# Side-chain swaps in a nanobody against the transcription modulator YdgT

The target, YdgT: MTAQDYLLKFRKVNTSESLEKLFDHLNYSLEDSNEIINMYRAADHRRAELASGGRLFDLGQVPKSVWRYVV

The starting nanobody: EVQLVESGGGVVQPGGSLRLSCAASGFDVDTYFMSWVRQAPGKGPEWVSSISAFRGYTLYADSVKGRFTISRDNSKNTLYLQMNSLRPEDTALYYCARDYNPRDGFGDSVSSQGTLVTVSS

Predicted starting complex, target first:
């Protein structure tokens, strides 16, 4: 799966709590390095989207100002 | 202007250690997925290690697990690779990259020029 594919999976949940549960599940279950890399990128992106109040950004296009609100 | 400048390469004996540094400018190193990539003579690029934005989850290629450690110092805006127990097969040009993914080909990937690491007796 690509980073975009993982982002679409993460976009099915809408709270930081549900995002981190899905992330933890995938982090435990994935073994392939390329899948884990893509999943981590998508998770970071989705964390930023949720921190912005749920605003959607194209992958890799999150404004720098949004990142400062990600915990 | 976004730039990555690496340093710390050199010649070491097998079993030796080196620490590579990658100083970032034009962006904050902790806001991007950051990677180390190496290219051995006559071979294609090989992903080595990555650190995620913000929370700093680390990932390693199987060939370097337990020997290499990726880290960053946000106050110096610098990415590091601590390489221990070096082997001749670790000989390569090492470079750091922002948003690197060899499969997805992210179009805004930025990389450094590379620092040569040679492991030989």
């Amino acid at each position: 799966m690509t980073a975009q594919d993982y982002l679409l999976k993460f976009r099915k949940v809408n709270t930081s709590e549900s995002l981190e549960k899905l992330f933890d599940h995938l982090n435990y279950s994935l073994e392939d390095s390329n899948e884990i890399i893509n999943m981590y990128r998508a998770a970071d992106h989705r964390r930023a989207e949720l921190a912005s109040g749920g605003r959607l950004f194209d992958l890799g296009q999150v404004p720098k100002s949004v990142w400062r609100y990600v915990v | 202007e976004v730039q990555l400048v690496e340093s710390g390469g050199g010649v070491v004996q097998p079993g030796g250690s080196l620490r590579l540094s990658c100083a970032a400018s034009g962006f904050d190193v902790d806001t991007y997925f950051m990677s180390w990539v190496r290219q051995a003579p006559g071979k294609g690029p090989e992903w080595v290690s990555s650190i995620s934005a913000f929370r700093g989850y680390t990932l390693y290629a199987d060939s370097v697990k337990g020997r290499f450690t990726i880290s960053r110092d946000n106050s110096k805006n610098t990415l590091y690779l601590q390489m221990n127990s070096l082997r001749p097969e670790d000989t390569a040009l090492y470079y750091c990259a922002r948003d690197y993914n060899p499969r997805d080909g992210f179009g805004d990937s930025v990389s450094s020029q590379g620092t040569l690491v040679t492991v030989s007796s």

The site was mostly helical. In the nanobody's first binding loop, CDR1, Phe33 lay against target Ile37, Tyr40 and Arg41, Thr31 touched target Trp67, and Asp28 paired with target Lys64. CDR2 and its neighbors stretched from target Asp44 and Val70 to a hydrophobic patch around target Phe23, Ile36 and Tyr40. CDR3 met the target around Asn34, Asn38 and Arg41.

Numbering runs sequentially along each chain rather than by an antibody scheme, and all swaps were in the nanobody. Each candidate was built on and compared with the reference, the best design up to that point. Every structure and every effect on binding was a computed prediction, not a measurement.

Candidate 1. Phe54Tyr/Leu59Asn scored below the starting design, which remained the reference. Phe54 in CDR2 had rested on target Val70, and Leu59, just beyond that loop, on target Ile36, Ile37 and Tyr40. Polar asparagine may have suited that greasy patch poorly, but the candidate could not be placed reliably on the target, and neither swap could be singled out.

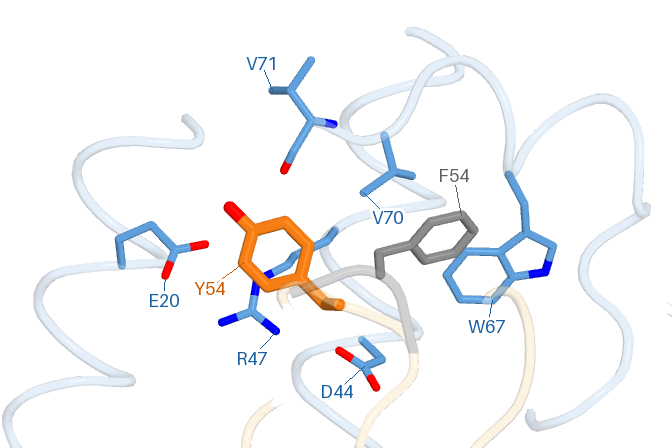
Phe54Tyr laid onto the earlier pose, with the old side chain gray, the new one orange, and target residues including Arg47 and Val70 blue. In every panel, a dashed line is a polar contact in that particular model; the text follows the consensus of the predictions, so the two can differ.

Candidate 2. Phe33Tyr/Arg55Pro was predicted to be harmful. It added a hydroxyl to the ring lying against target Ile37, Tyr40 and Arg41, and put proline in CDR2, where arginine had only grazed target Val71. Burying a hydroxyl or restricting a loop's backbone can each be costly, though without a dependable model of the complex both remained guesses.

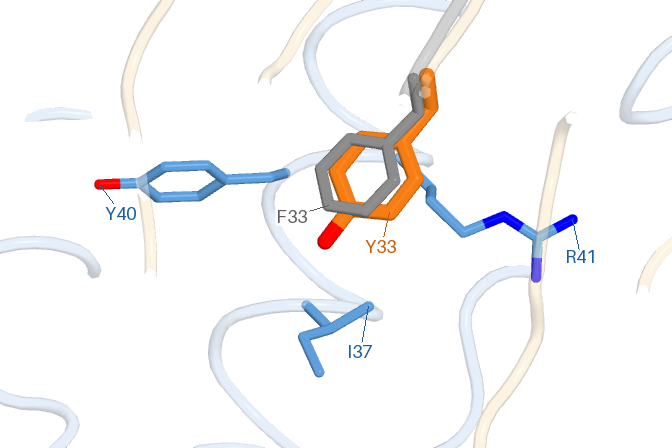
Phe33Tyr beside target Ile37, Tyr40 and Arg41.

Candidate 3. Asp28Tyr scored about level with the reference and was not kept. Aspartate had formed a salt bridge with target Lys64, which neutral tyrosine cannot do. That hinted that the bridge contributed little to the starting design, although the new complex was too uncertain to show what tyrosine did instead.

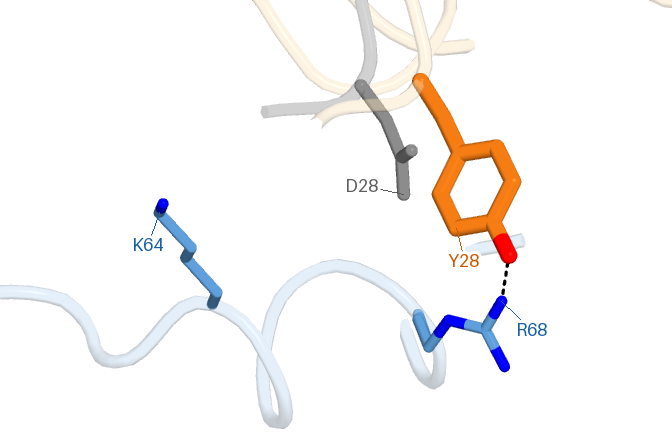
Asp28Tyr with target Lys64 and Arg68.

Candidate 4. Ala53Val was computed to be strongly favorable and became the reference. Alanine in CDR2 had offered only a backbone hydrogen bond to target Asp44. Valine kept that bond and settled against target Asp44 and Trp67, so its extra methyl groups probably filled spare room. CDR3 adjusted too: Tyr100 gained contact with target Ile37 and Pro102 with target Asn38, while Arg103 left target Asp32 and Asn34.

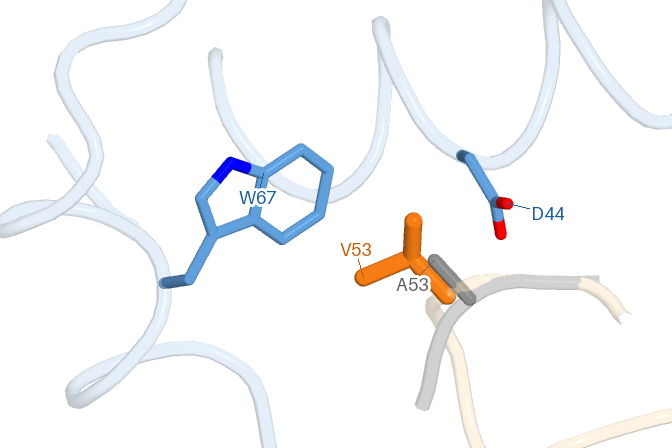
Ala53Val next to target Asp44 and Trp67.

Candidate 5. Phe54Val scored below the new reference. There, phenylalanine had spread across target Arg47, Val70 and Val71, with its backbone bonded to target Asp44. Valine preserved the bond and leaned on target Asp44 and Trp67, but lost Val71. Neighboring Arg55 gained a salt bridge to target Glu20 while approaching the like charge of target Arg47. A broad ring seemed to cover this surface better than a short, branched side chain.

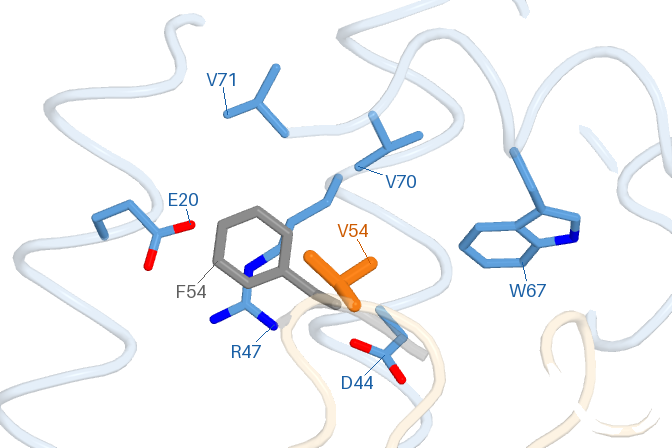
Phe54Val among target Asp44, Arg47, Trp67, Val70 and Val71.

Candidate 6. Phe33Arg/Arg103Lys was predicted to be very harmful, and no trustworthy arrangement of the complex emerged. Phe33 had nestled against target Ile37 and Arg41, whereas Arg103 had merely brushed target Thr2. Replacing a hydrophobic ring with a positive charge beside target Arg41 looked the likelier problem, although the swaps were not separated.

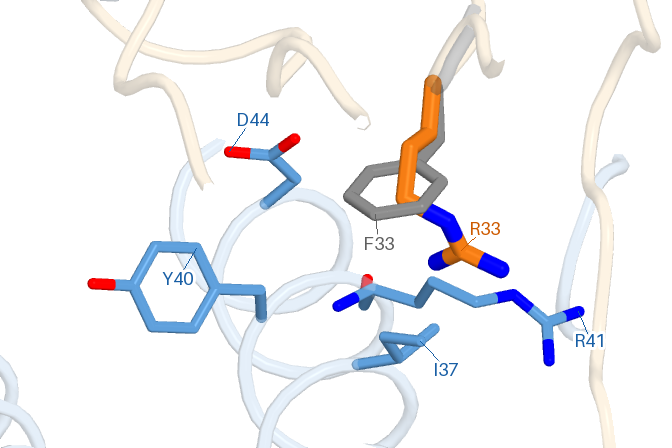
Phe33Arg laid onto the earlier pose, near target Ile37, Tyr40, Arg41 and Asp44.

Candidate 7. Thr31Pro/Phe33Ala scored far below the reference. Alanine removed the ring that had covered target Ile37 and Arg41, and proline replaced the threonine touching target Trp67. A cavity, a distorted CDR1 or both could have been responsible, but the nanobody's placement was too doubtful to tell.

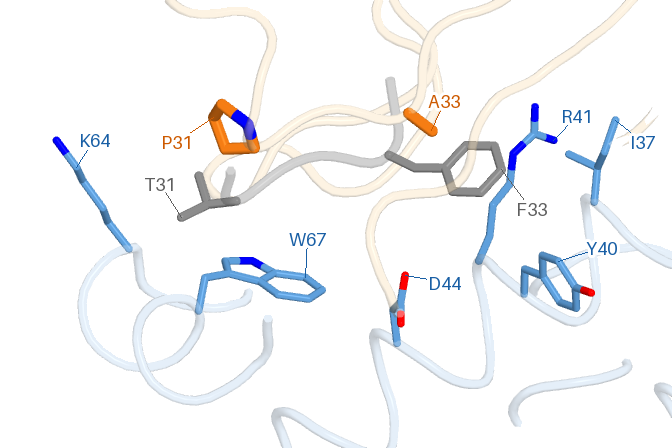
Thr31Pro/Phe33Ala with target Ile37, Tyr40, Arg41 and Trp67.

Candidate 8. Tyr100Phe was predicted to be harmless, but brought no gain and was set aside. Tyrosine in CDR3 had lain against target Ile37 and bonded through its backbone to target Arg41. Phenylalanine only skimmed those residues, and nanobody Leu59 also slipped off target Ile37. The hydroxyl therefore appeared dispensable, though the contacts did not explain why the looser fit was tolerated.

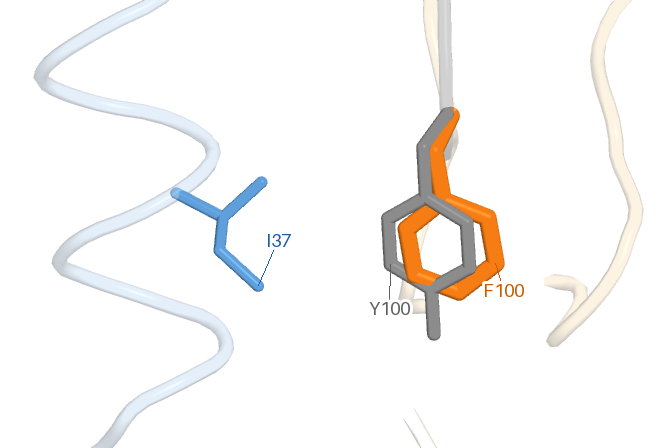
Tyr100Phe beside target Ile37.

Candidate 9. Phe54Glu/Tyr100Met was computed to be highly unfavorable. The swaps removed the ring covering target Arg47, Val70 and Val71 along with the ring on target Ile37. Glutamate might seem a natural partner for target Arg47, but it would also bring negative charge near target Asp44 and a nonpolar surface. No reliable complex was obtained to test that reading or to divide the blame.

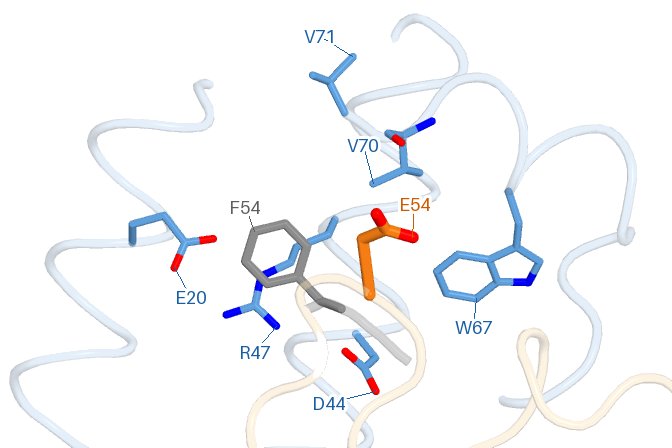
Phe54Glu with target Asp44, Arg47, Val70 and Val71.

Candidate 10. With Pro102Gln, the design scored far below the reference. Proline had fitted against target Asn34, Ile37 and Asn38, and glutamine exchanged that fit for a hydrogen bond to Asn34. Nanobody Tyr100 also lost its hold on target Ile37 and Arg41, and Asp28 its bridge to target Lys64. Proline's rigid ring probably both supplied contact surface and held CDR3 in shape.

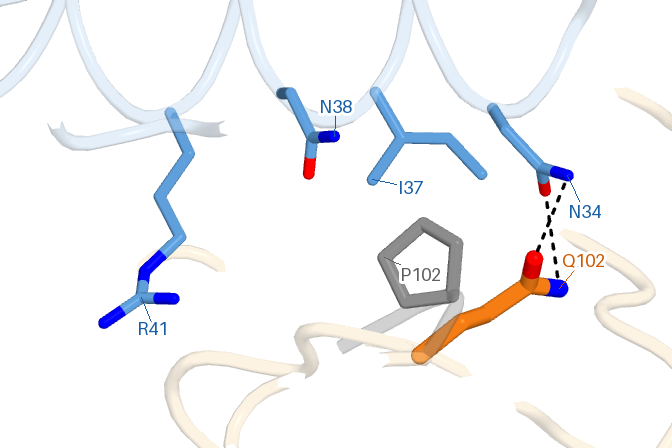
Pro102Gln facing target Asn34, Ile37, Asn38 and Arg41.

Candidate 11. Phe33Leu was predicted to be severely harmful. Leucine still touched target Ile37 and Arg41, so its own contacts did not explain the drop. In CDR3, however, Tyr100 lost target Ile37 and Arg41, and Pro102 lost target Asn34. New interactions, including a salt bridge from Asp99 to target Arg41, did not compensate. The flat phenyl ring may have supported the neighboring loop in a way leucine could not.

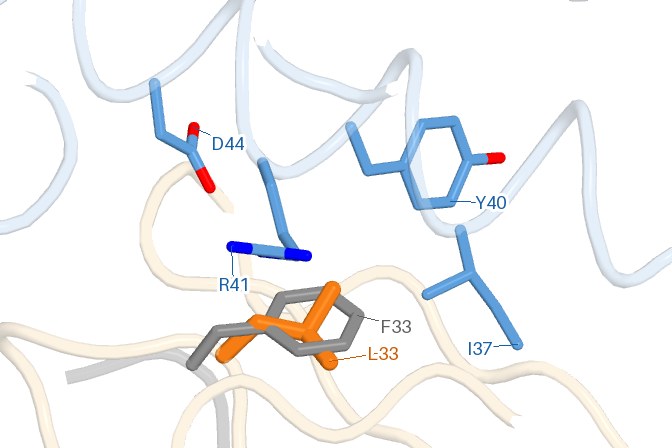
Phe33Leu with target Ile37, Tyr40, Arg41 and Asp44.

Candidate 12. Phe54Tyr/Asn101Asp was predicted to be helpful, and both swaps joined Val53 in the reference. Asn101 in CDR3 had hardly reached target Arg41, whereas the similarly sized, negative aspartate formed a salt bridge with it. Tyr54 retained the backbone bond to target Asp44 and contact with target Arg47 and Val70, though not Val71, and Arg103 settled on target Thr2. The new charge pair was the more plausible source of the gain, but neither swap was tested alone.

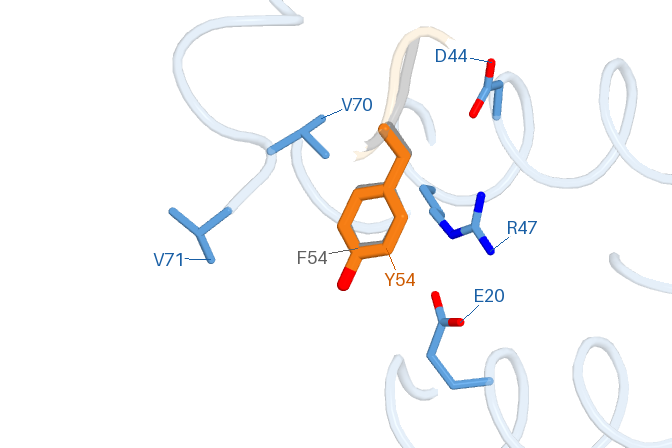
Phe54Tyr among target Glu20, Asp44, Arg47, Val70 and Val71.

Candidate 13. Ser52Gly/Val53Tyr was computed to be strongly unfavorable. Tyrosine met target Asp44 and Trp67 just as valine had, and position 52 stayed marginal to the interface. In CDR3, Asp99 took over the backbone bond to target Arg41 from Tyr100. The contacts gave no clear cause: tyrosine may have been too bulky for the space valine filled, or glycine may have loosened CDR2.

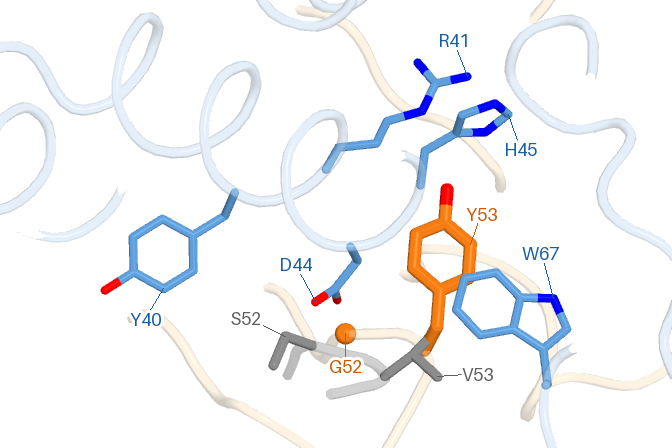
Ser52Gly/Val53Tyr near target Tyr40, Asp44, His45 and Trp67.

Candidate 14. Tyr57Gly scored far below the reference. This CDR2 tyrosine had rested on target Phe23 and Tyr40, while glycine made no lasting contact, and nanobody Phe33 lost target Tyr40 as well. A new hydrogen bond from Arg55 to the backbone of target Val71 did not rescue the design. Clustered aromatic rings bury a broad nonpolar surface, which probably made this one hard to spare.

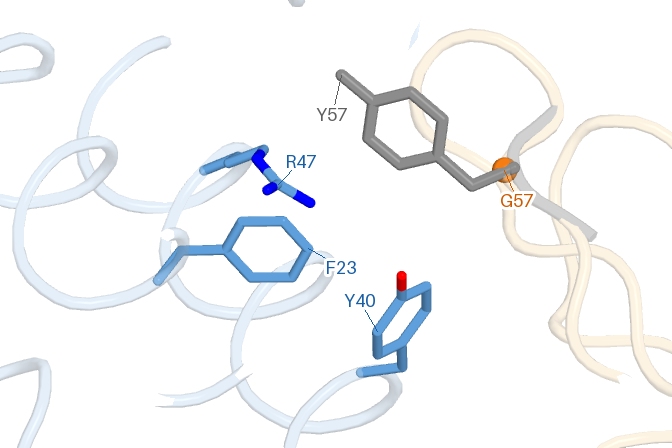
Tyr57Gly beside target Phe23, Tyr40 and Arg47.

Candidate 15. Arg103Gly was computed to be roughly neutral, so the reference kept arginine. Its contact with target Thr2 disappeared, as did that of Pro102 with target Asn38. Tolerance for losing such a long side chain suggested that position 103 carried little of the interface.

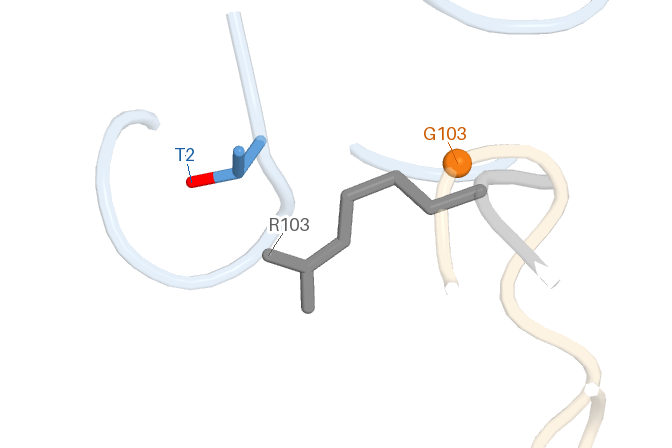
Arg103Gly with target Thr2.

Candidate 16. Leu59Asn, now on its own, was predicted to be harmful. Leucine had spanned target Ile36 and Tyr40, but asparagine held only Tyr40. Nanobody Tyr57 also lost target Phe23, and Asp99 replaced Tyr100 in bonding to target Arg41. A polar amide seemed a poor match for the hydrophobic patch, which may also help explain candidate 1.

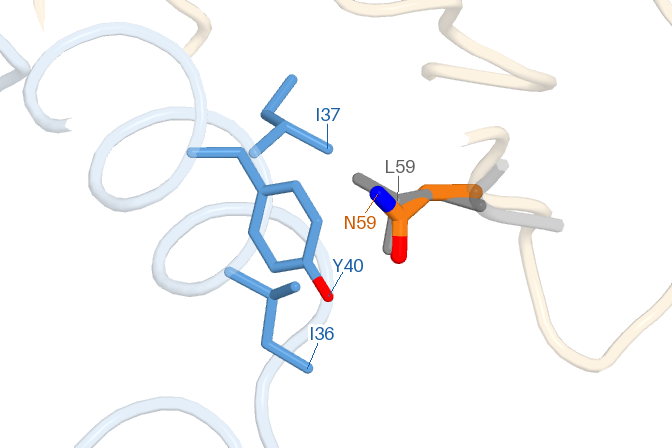
Leu59Asn facing target Ile36, Ile37 and Tyr40.

Candidate 17. Tyr54Trp/Asp101Lys scored far below the reference. Tryptophan kept tyrosine's contacts and added target Glu20 and Val71, including a hydrogen bond to the latter's backbone. Lysine, meanwhile, replaced the salt bridge to target Arg41 with a close approach of like charges, and Tyr100 lost its backbone bond to that arginine. Repulsion was the likelier cause, though a cost from the larger ring could not be excluded.

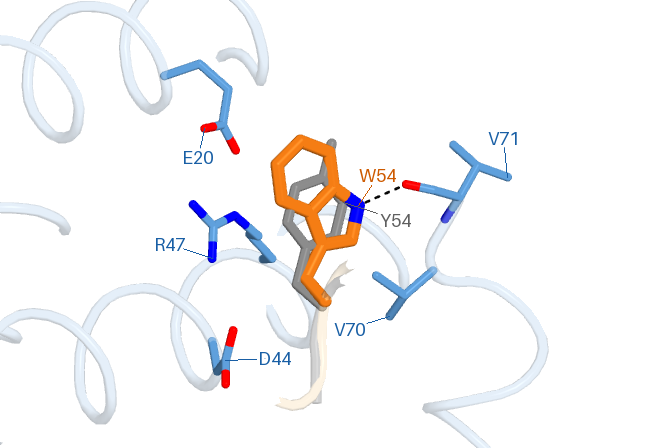
Tyr54Trp among target Glu20, Asp44, Arg47, Val70 and Val71.

The best design overall was candidate 12, carrying Ala53Val/Phe54Tyr/Asn101Asp. It scored far above the starting nanobody, and its interface was predicted with confidence.

Its sequence: EVQLVESGGGVVQPGGSLRLSCAASGFDVDTYFMSWVRQAPGKGPEWVSSISVYRGYTLYADSVKGRFTISRDNSKNTLYLQMNSLRPEDTALYYCARDYDPRDGFGDSVSSQGTLVTVSS

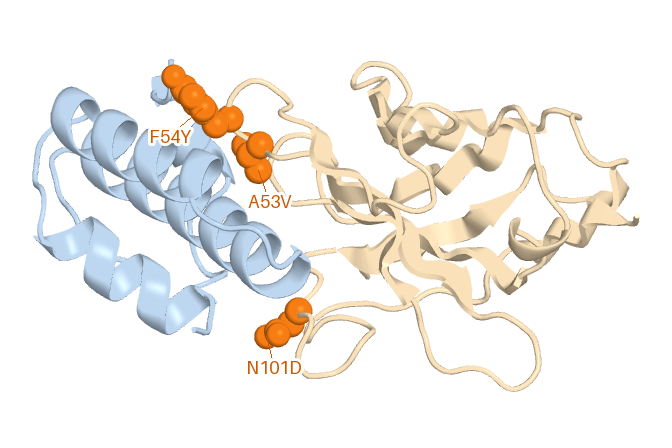
The final complex, with the target pale blue, the nanobody pale orange, and its Val53, Tyr54 and Asp101 side chains as orange spheres.

Against YdgT, the predictions favored well-fitted hydrophobic cover for target Phe23, Ile36, Ile37 and Tyr40. In the nanobody, that meant phenylalanine at 33, tyrosine at 57 and leucine at 59, with proline at 102 against the neighboring stretch of helix. They also favored a compact valine at 53, beside target Asp44 and Trp67, and an aromatic ring at 54, over target Arg47 and Val70. A negative charge at 101 appeared to suit target Arg41, although that evidence came only from paired swaps. Positions 28, 100 and 103 each tolerated the swap tried there alone.

The predictions argued against shrinking the rings at 33, 54 and 57, or putting polar amides at 59 and 102. Less directly, they argued against positive charge beside target Arg41 and a bulky ring at 53. Extra hydrogen bonds and salt bridges repeatedly failed to offset lost packing, so the favored design kept its hydrophobic core and added a matching charge alongside it.